# Side-chain preferences of a nanobody against stage V sporulation protein S

An arginine stands out near the end of an alanine-rich helix in stage V sporulation protein S, a long, charged side chain beside a run of very small ones. This protein, from the Terrabacteria group, is the target of the nanobody examined here. All structures and effects on binding are computed, and none has been measured.

Target sequence: METLRVSGKSRPNAVAGAIAALLRTQGEVEVQAIGPAAVNQAVKAIAIARGYIVPDQLDLQTQPAFVKLDLEEEERTAVRFTIASYKTQ

Starting nanobody: QVQLQESGGGLVQPGGSLRLSCAASGFTFSKYFLYWVRQAPEKGLEWVSTIDDSGEFAVYKDSVKGRFTVSRDNAKNTLYLQMNSLKPEDAAQYYCATTKKSGRGALGYRGQGTQVTVSS

Predicted complex (target, then binder):
């Protein structure tokens, strides 16, 4: 499963495009966000991605969870969004 | 009619480089996100990279980060993939695709692909 790391400066539309591509090709994707600004951008991106996949008869589900990441010898807590597509018809 | 045509594949040694191109027509190229996918015989379709409409933001599969660079030239309606430090596991048929609605299944609009072979 591919992992996309999102920052507070990420464009939601750009992340949404990647989410949609991954759902179309692999059926699943994980998004990781550290801090409230990054979480905001991730949630926006997930919402936008739903619109991109509707024409393919797809929608998505997501499960947010906390995860600990080792970044540059420092452990950080992030929110992980596990995302899976499903057929709507 | 939307058309995408990939080129630039070939045979390269491990550690080598290739630059793939995707020529686009039949739609307003600058309005849409583009992405690269690849398919090897024993693997399903695998996402590689996505680039936004302006070319300012790109996202990559973890295994290609730092080695591959996606870019676009909106004046020439062309998408590029610069592949450096190629590994045997990068060998595949490479396709470009767009987020434009198509109703044509998982990839939507795509070209015939271009073959990348990595061997000593």
């Amino acid at each position: 499963m591919e992992t996309l790391r999102v920052s507070g400066k990420s464009r939601p539309n750009a992340v949404a495009g990647a989410i949609a591509a991954l759902l179309r090709t692999q059926g699943e994707v994980e998004v990781q966000a550290i801090g409230p600004a990054a979480v905001n951008q991730a949630v926006k991106a997930i919402a936008i991605a739903r619109g991109y996949i509707v024409p393919d008869q797809l929608d998505l589900q997501t499960q947010p969870a906390f995860v600990k990441l080792d970044l540059e010898e420092e452990e950080r807590t992030a929110v992980r969004f596990t995302i899976a597509s499903y057929k709507t018809q | 009619q939307v058309q995408l045509q990939e080129s630039g594949g070939g045979l390269v040694q491990p550690g080598g480089s290739l630059r793939l191109s995707c020529a686009a027509s039949g739609f307003t190229f600058s309005k849409y996100f583009l992405y690269w996918v690849r398919q090897a015989p024993e693997k399903g379709l695998e996402w590689v990279s996505t680039i936004d409409d302006s070319g300012e933001f790109a996202v990559y599969k973890d295994s290609v980060k730092g080695r591959f660079t996606v870019s676009r030239d909106n004046a020439k309606n062309t998408l590029y993939l610069q592949m450096n430090s190629l590994k045997p596991e990068d060998a595949a048929q490479y396709y470009c695709a767009t987020t434009k609605k198509s109703g044509r299944g998982a990839l939507g609009y795509r070209g015939q692909g271009t073959q990348v072979t990595v061997s000593s």

Residues are numbered sequentially along each chain, not by an antibody scheme. The target helix presents Ala14, Gly17, Ala18 and Ala21 before reaching that arginine, Arg24. Each mutant is compared with the parent sequence, meaning the best design up to that point.

## 1. Asp52Phe

Asp52Phe, in CDR2, is predicted to impair binding. The binder's aspartate forms a salt bridge with target Arg11 and rests against Ala14. Phenylalanine removes the charge and adds bulk, but the mutant has no reliable pose to show which matters.

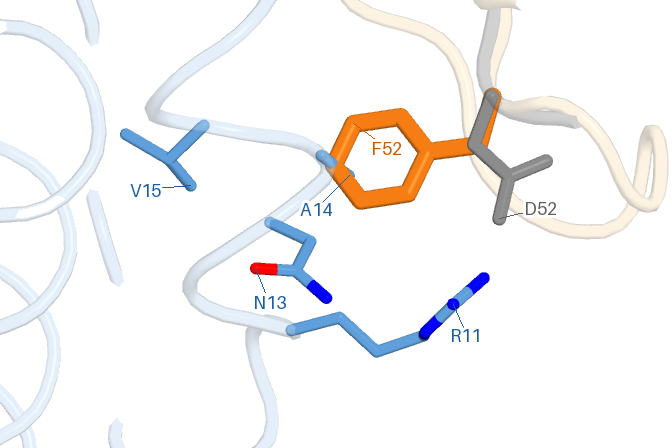
Asp52Phe overlaid on the parent pose, with the old side chain gray, the new one orange and target Arg11, Asn13, Ala14 and Val15 blue. Here and below, any dashes link polar atoms that lie close in one sampled model; the text counts only contacts that most of the models share.

## 2. Tyr35Met

Predicted affinity decreases with Tyr35Met in CDR1. The parent's tyrosine lies against target Ala21, and a flexible methionine may cover this shallow surface less well. The mutant's own placement is uncertain.

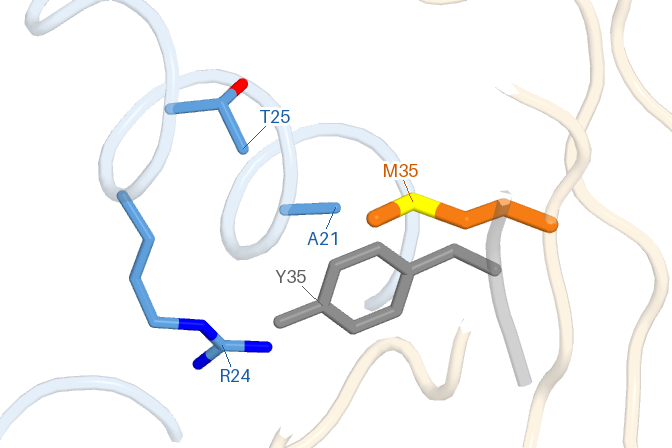
Tyr35Met beside target Ala21, Arg24 and Thr25.

## 3. Tyr35Arg

Tyr35Arg is predicted to be deleterious. It replaces the ring on target Ala21 with a positive charge, plausibly unwelcome near target Arg24, although no dependable pose supports that reading.

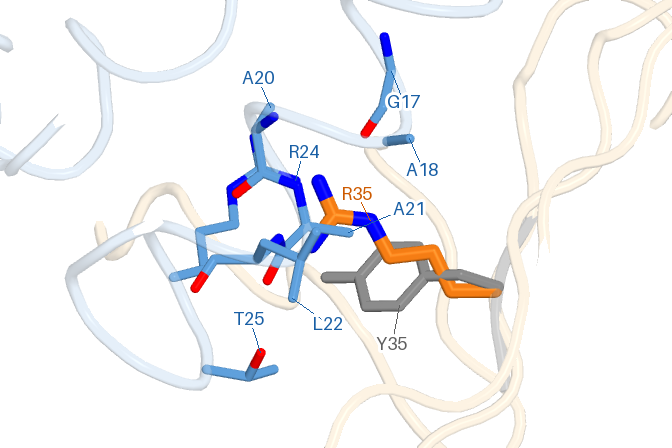
Tyr35Arg overlaid on the parent pose, along the target helix from Gly17 to Thr25.

## 4. Asp52Tyr

The modelled interface deteriorates with Asp52Tyr, and the binder cannot be placed with confidence. Like phenylalanine, tyrosine is large and uncharged, and its hydroxyl appears not to make up for losing the aspartate beside target Arg11 and Ala14.

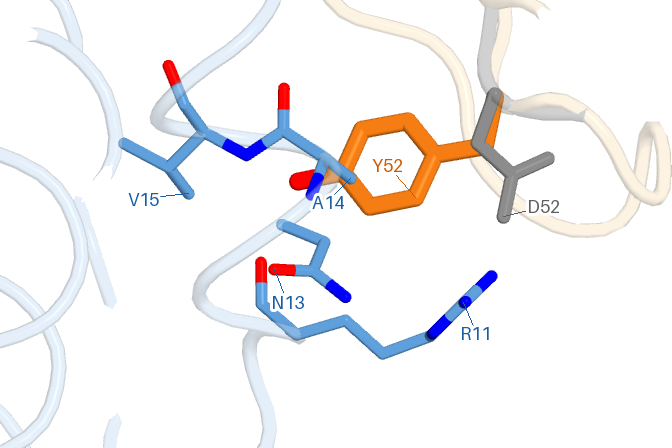
Asp52Tyr overlaid on the parent pose, near target Arg11, Asn13 and Ala14.

## 5. Tyr35Phe

Tyr35Phe is predicted to be damaging. It keeps the ring that meets target Ala21 and removes only the hydroxyl, yet yields no trustworthy pose. All three replacements lack this phenolic group, which suggests that it contributes.

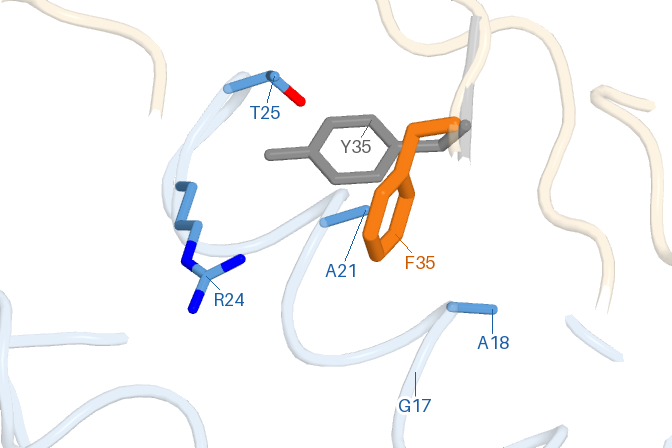
Tyr35Phe overlaid on the parent pose, near target Ala21, Arg24 and Thr25.

## 6. Leu107Tyr

In CDR3, Leu107Tyr decreases predicted affinity. Leucine only grazes target Thr25, and the mutant's pose is unresolved, so the contacts do not explain the loss.

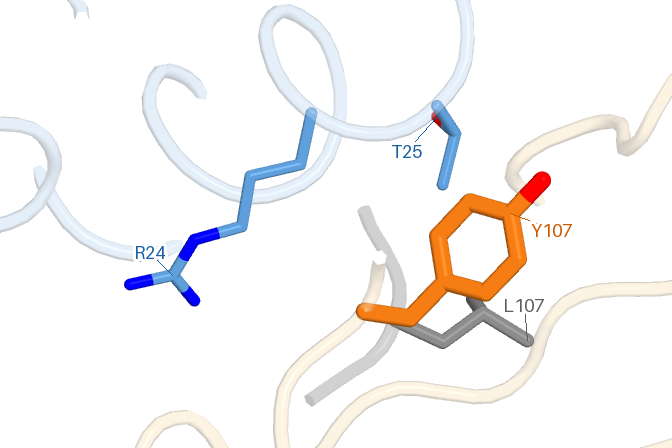
Leu107Tyr overlaid on the parent pose, beside target Arg24 and Thr25.

## 7. Gly105Ser

Gly105Ser, also in CDR3, is predicted to impair binding. Glycine makes marginal contact with target Asp56, and the serine mutant has no reliable placement. A side chain here might restrict the shape of the loop in this parent sequence.

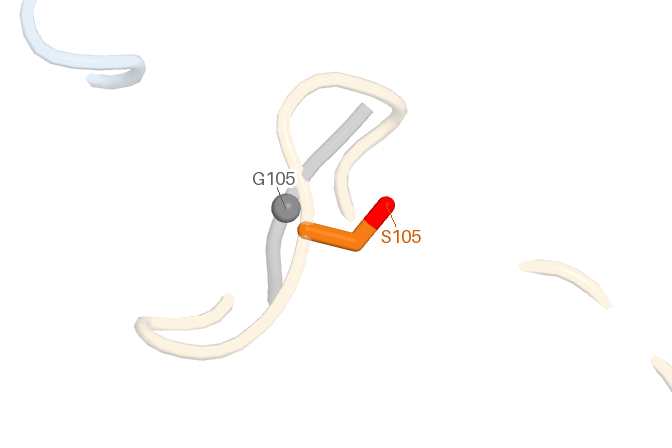
Gly105Ser, with no target residue near enough to be drawn.

## 8. Asp53Gln

Predicted affinity increases with Asp53Gln in CDR2. The aspartate forms a salt bridge with target Arg11, whereas glutamine only brushes Asn13, and binder Asp52 also loses its bridge to Arg11. Meanwhile, binder Phe33 gains packing against target Tyr52. This aromatic contact may outweigh the ion pairs, which often contribute little when exposed to water. The mutation is carried forward.

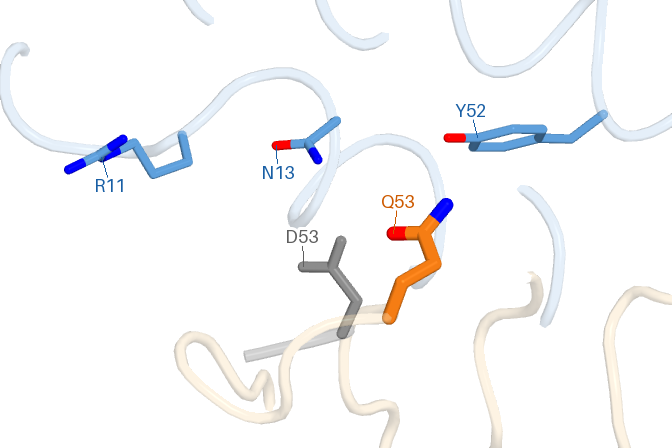
Asp53Gln with target Arg11, Asn13 and Tyr52.

## 9. Lys100Gly

The modelled interface improves greatly with Lys100Gly in CDR3. Lysine scarcely reaches target Arg24, while glycine lightly touches Arg24, Tyr52, Pro55 and Asp56, and binder Ala106 now packs against Arg24. Removing a long, positive side chain near the arginine probably relieves crowding or repulsion. This mutant becomes the parent sequence.

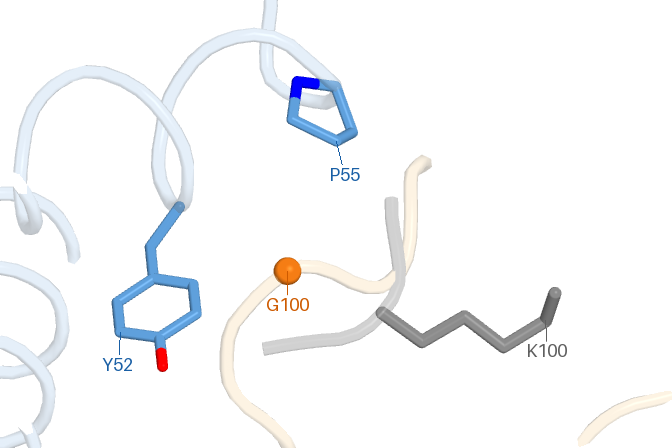
Lys100Gly near target Tyr52 and Pro55, with the old binder overlaid on the new pose.

## 10. Gly100Ser

Gly100Ser is predicted to be beneficial. Of glycine's light contacts, serine keeps only target Pro55. Binder Ala106 loses its packing on Arg24, but binder Gly103 gains a backbone-to-backbone hydrogen bond with Pro55. Serine may steady the loop while remaining small, and it is retained alongside Gln53.

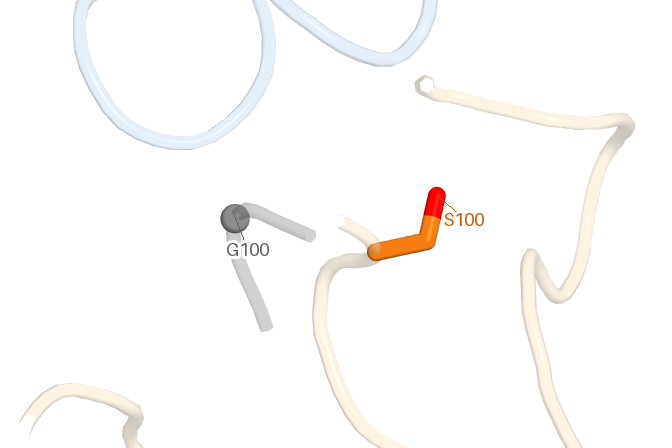
Gly100Ser, with the old binder overlaid on the new pose and no target residue near enough to be drawn.

## 11. Asp52Met

Predicted affinity decreases sharply with Asp52Met. Aspartate now only skims target Asn13 and Ala14, and methionine packs against both. However, three hydrogen bonds of the current parent sequence disappear: binder Gln53 to target Asn13 and Tyr52, and binder Tyr35 to target Arg24. Since the Arg11 salt bridge is already absent, excess bulk or hydrophobicity is the likelier common problem for all three replacements here.

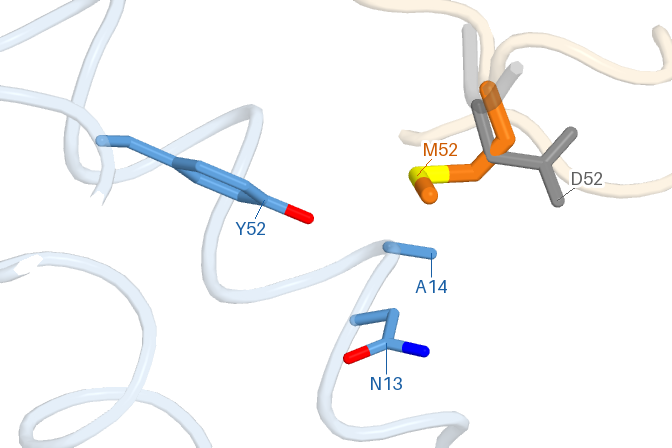
Asp52Met with target Asn13, Ala14 and Tyr52.

## 12. Phe57Tyr

Phe57Tyr, in CDR2, is predicted to be deleterious. Tyrosine keeps the packing on target Arg11 and adds Ala14, but binder Gln53 loses both hydrogen bonds, and binder Phe33 trades target Ala20 for Asn13 and Ala14. Accommodating the hydroxyl seems to displace the neighbouring residues.

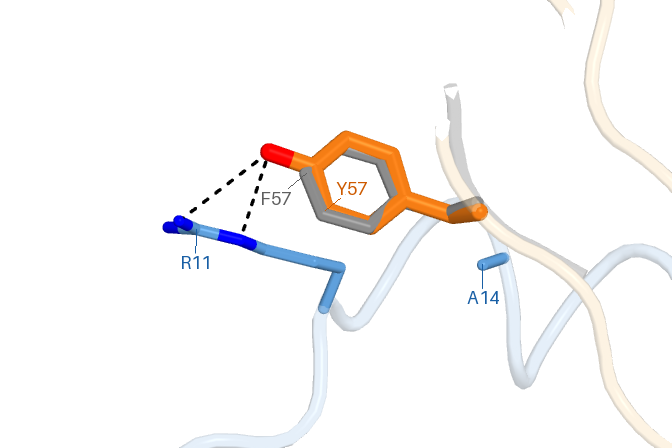
Phe57Tyr beside target Arg11 and Ala14.

## 13. Thr50Tyr

With Thr50Tyr in CDR2, the modelled interface deteriorates markedly. Threonine sits on target Gly17 and Ala18; tyrosine keeps both, packs against Ala14 and hydrogen-bonds to its backbone. The pose shifts, restoring binder Asp52's salt bridge but breaking the contacts of binder Phe33, Tyr35 and Val37 with target Ala20, Arg24 and Thr25, respectively. The ring is probably too large for this close approach to the helix.

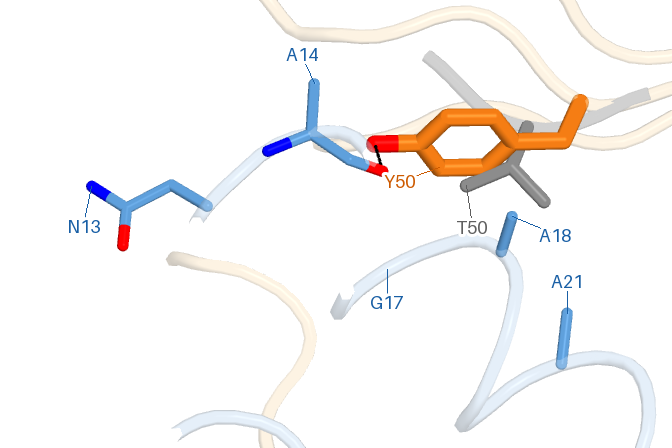
Thr50Tyr against target Asn13, Ala14, Gly17, Ala18 and Ala21.

## 14. Thr99Asp

Thr99Asp, in CDR3, is predicted to be severely damaging. Threonine lies at the fringe of target Arg24, Tyr52, Pro55 and Asp56. A carboxylate could be repelled by Asp56 or costly to bury, but without a credible pose this remains conjecture.

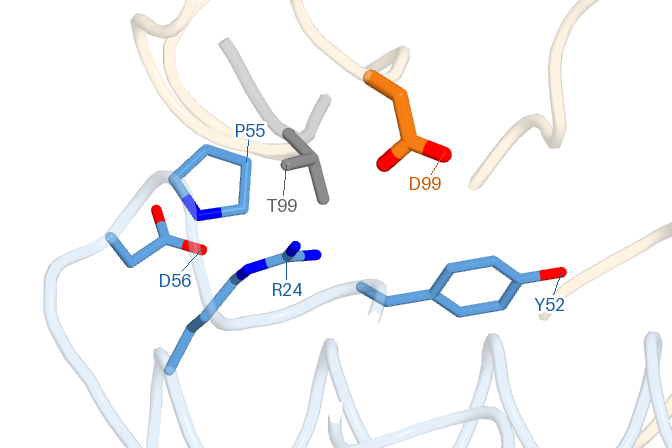
Thr99Asp with target Arg24, Tyr52, Pro55 and Asp56.

## 15. Val59Tyr

A large decrease in predicted affinity follows Val59Tyr in CDR2. Valine covers target Ala14 and Ala18, and tyrosine extends this to Leu4 and Val15. As with Thr50Tyr, the binder loses packing at target Ala20 and Thr25 and a hydrogen bond to Arg24, suggesting that bulk at one end of the helix loosens the other.

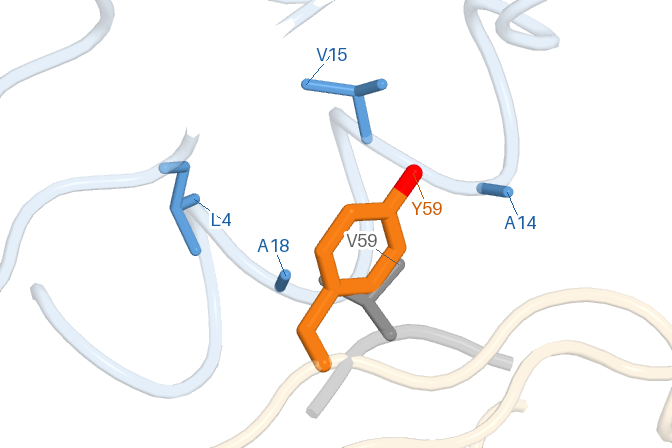
Val59Tyr against target Leu4, Ala14, Val15 and Ala18.

## 16. Phe57Trp

Phe57Trp is predicted to impair binding substantially. The indole rests on target Ala14 and Val15 instead of Arg11. Binder Asp52 regains its salt bridge, among other new contacts, but binder Phe33, Tyr35 and Val37 again lose their hold on Ala20, Arg24 and Thr25. Both replacements of Phe57 enlarge it, so space appears limited.

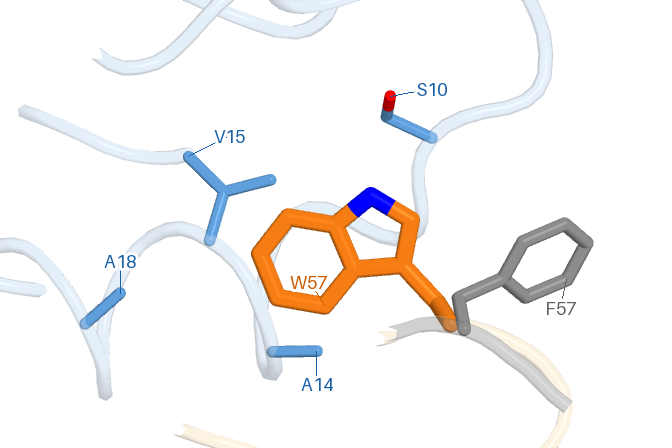
Phe57Trp near target Ser10, Ala14, Val15 and Ala18, with the old binder overlaid on the new pose.

## 17. Gln53Arg

The modelled interface deteriorates with Gln53Arg. Glutamine hydrogen-bonds to target Asn13 and Tyr52, whereas arginine merely grazes Tyr52. Binder Phe33 also loses target Ala20, and binder Gly103 its bond to Pro55. An amide, able to both donate and accept hydrogen bonds, seems to suit this spot better than either charge.

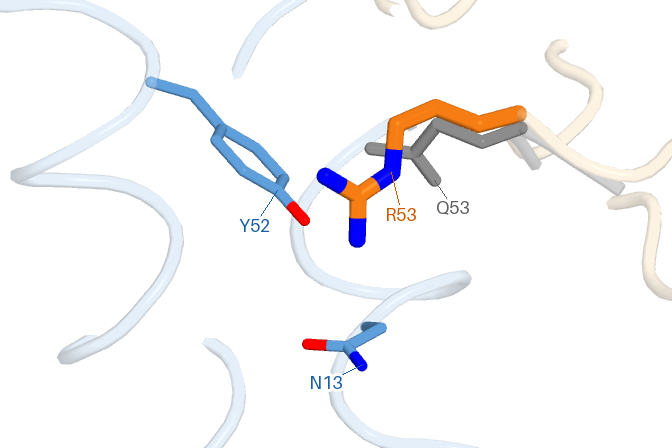
Gln53Arg with target Asn13 and Tyr52.

## 18. Gly105Ser

In the current parent sequence, Gly105Ser is predicted to be neutral. Glycine's faint contact with target Arg24 becomes a backbone hydrogen bond, and binder Thr99 packs against Arg24, but binder Gly103 loses its bond to target Pro55. These changes may cancel, and glycine is kept. The contrast with mutant 7 shows that a mutation's predicted effect depends on the surrounding sequence.

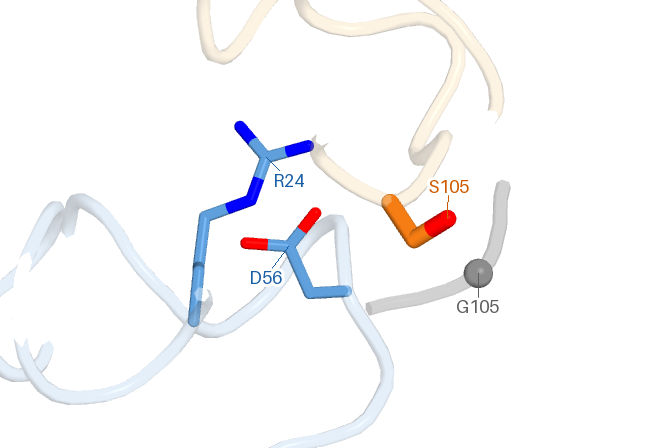
Gly105Ser beside target Arg24 and Asp56.

## The best design and what the predictions favor

The best design is mutant 10, which differs from the start by Asp53Gln and Lys100Ser. Its predicted binding is far better, and its interface is modelled with confidence.

Final nanobody: QVQLQESGGGLVQPGGSLRLSCAASGFTFSKYFLYWVRQAPEKGLEWVSTIDQSGEFAVYKDSVKGRFTVSRDNAKNTLYLQMNSLKPEDAAQYYCATTSKSGRGALGYRGQGTQVTVSS

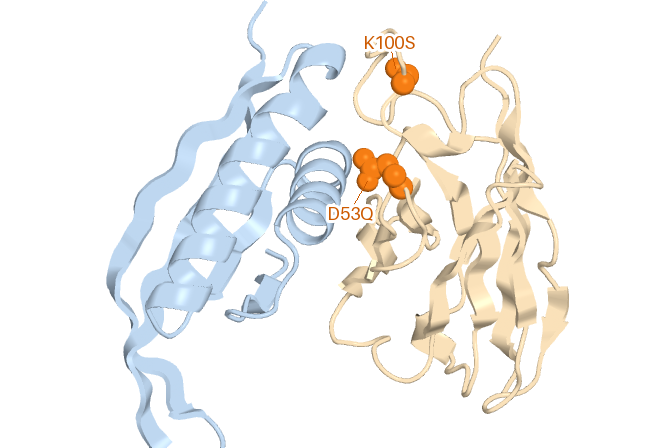
The final complex, with the target pale blue, the binder pale orange and the side chains from Asp53Gln and Lys100Ser as orange spheres.

The predictions favor a close fit over the small residues of the target helix. The binder's compact Thr50 and Val59 cover Ala14, Gly17 and Ala18, while its aromatic Phe33 spans target Gly17, Ala20 and Tyr52, and its Phe57 meets Arg11. Binder Tyr35 supplies both packing on Ala21 and a hydrogen bond to Arg24. The framework also takes part, although no mutant tests it: Val37 meets target Thr25, Trp47 covers Glu2, Leu4, Ala18 and Leu22, and Lys61 pairs with Glu2.

Around this core, the models prefer a neutral amide at binder position 53, the short aspartate at 52, threonine over aspartate at 99, and a small, uncharged residue at 100, where serine is the best tried. CDR3 then engages through its backbone, with Gly103 bonding to target Pro55 and Leu107 to Arg24.

The predictions disfavor larger side chains at binder positions 50, 52, 57, 59 and 107, replacement of Tyr35, and the charges tried at 53, 99 and 100. Extra packing near target Ala14 repeatedly accompanies weaker predicted binding when it costs the hydrogen bonds of binder Tyr35 or Gln53.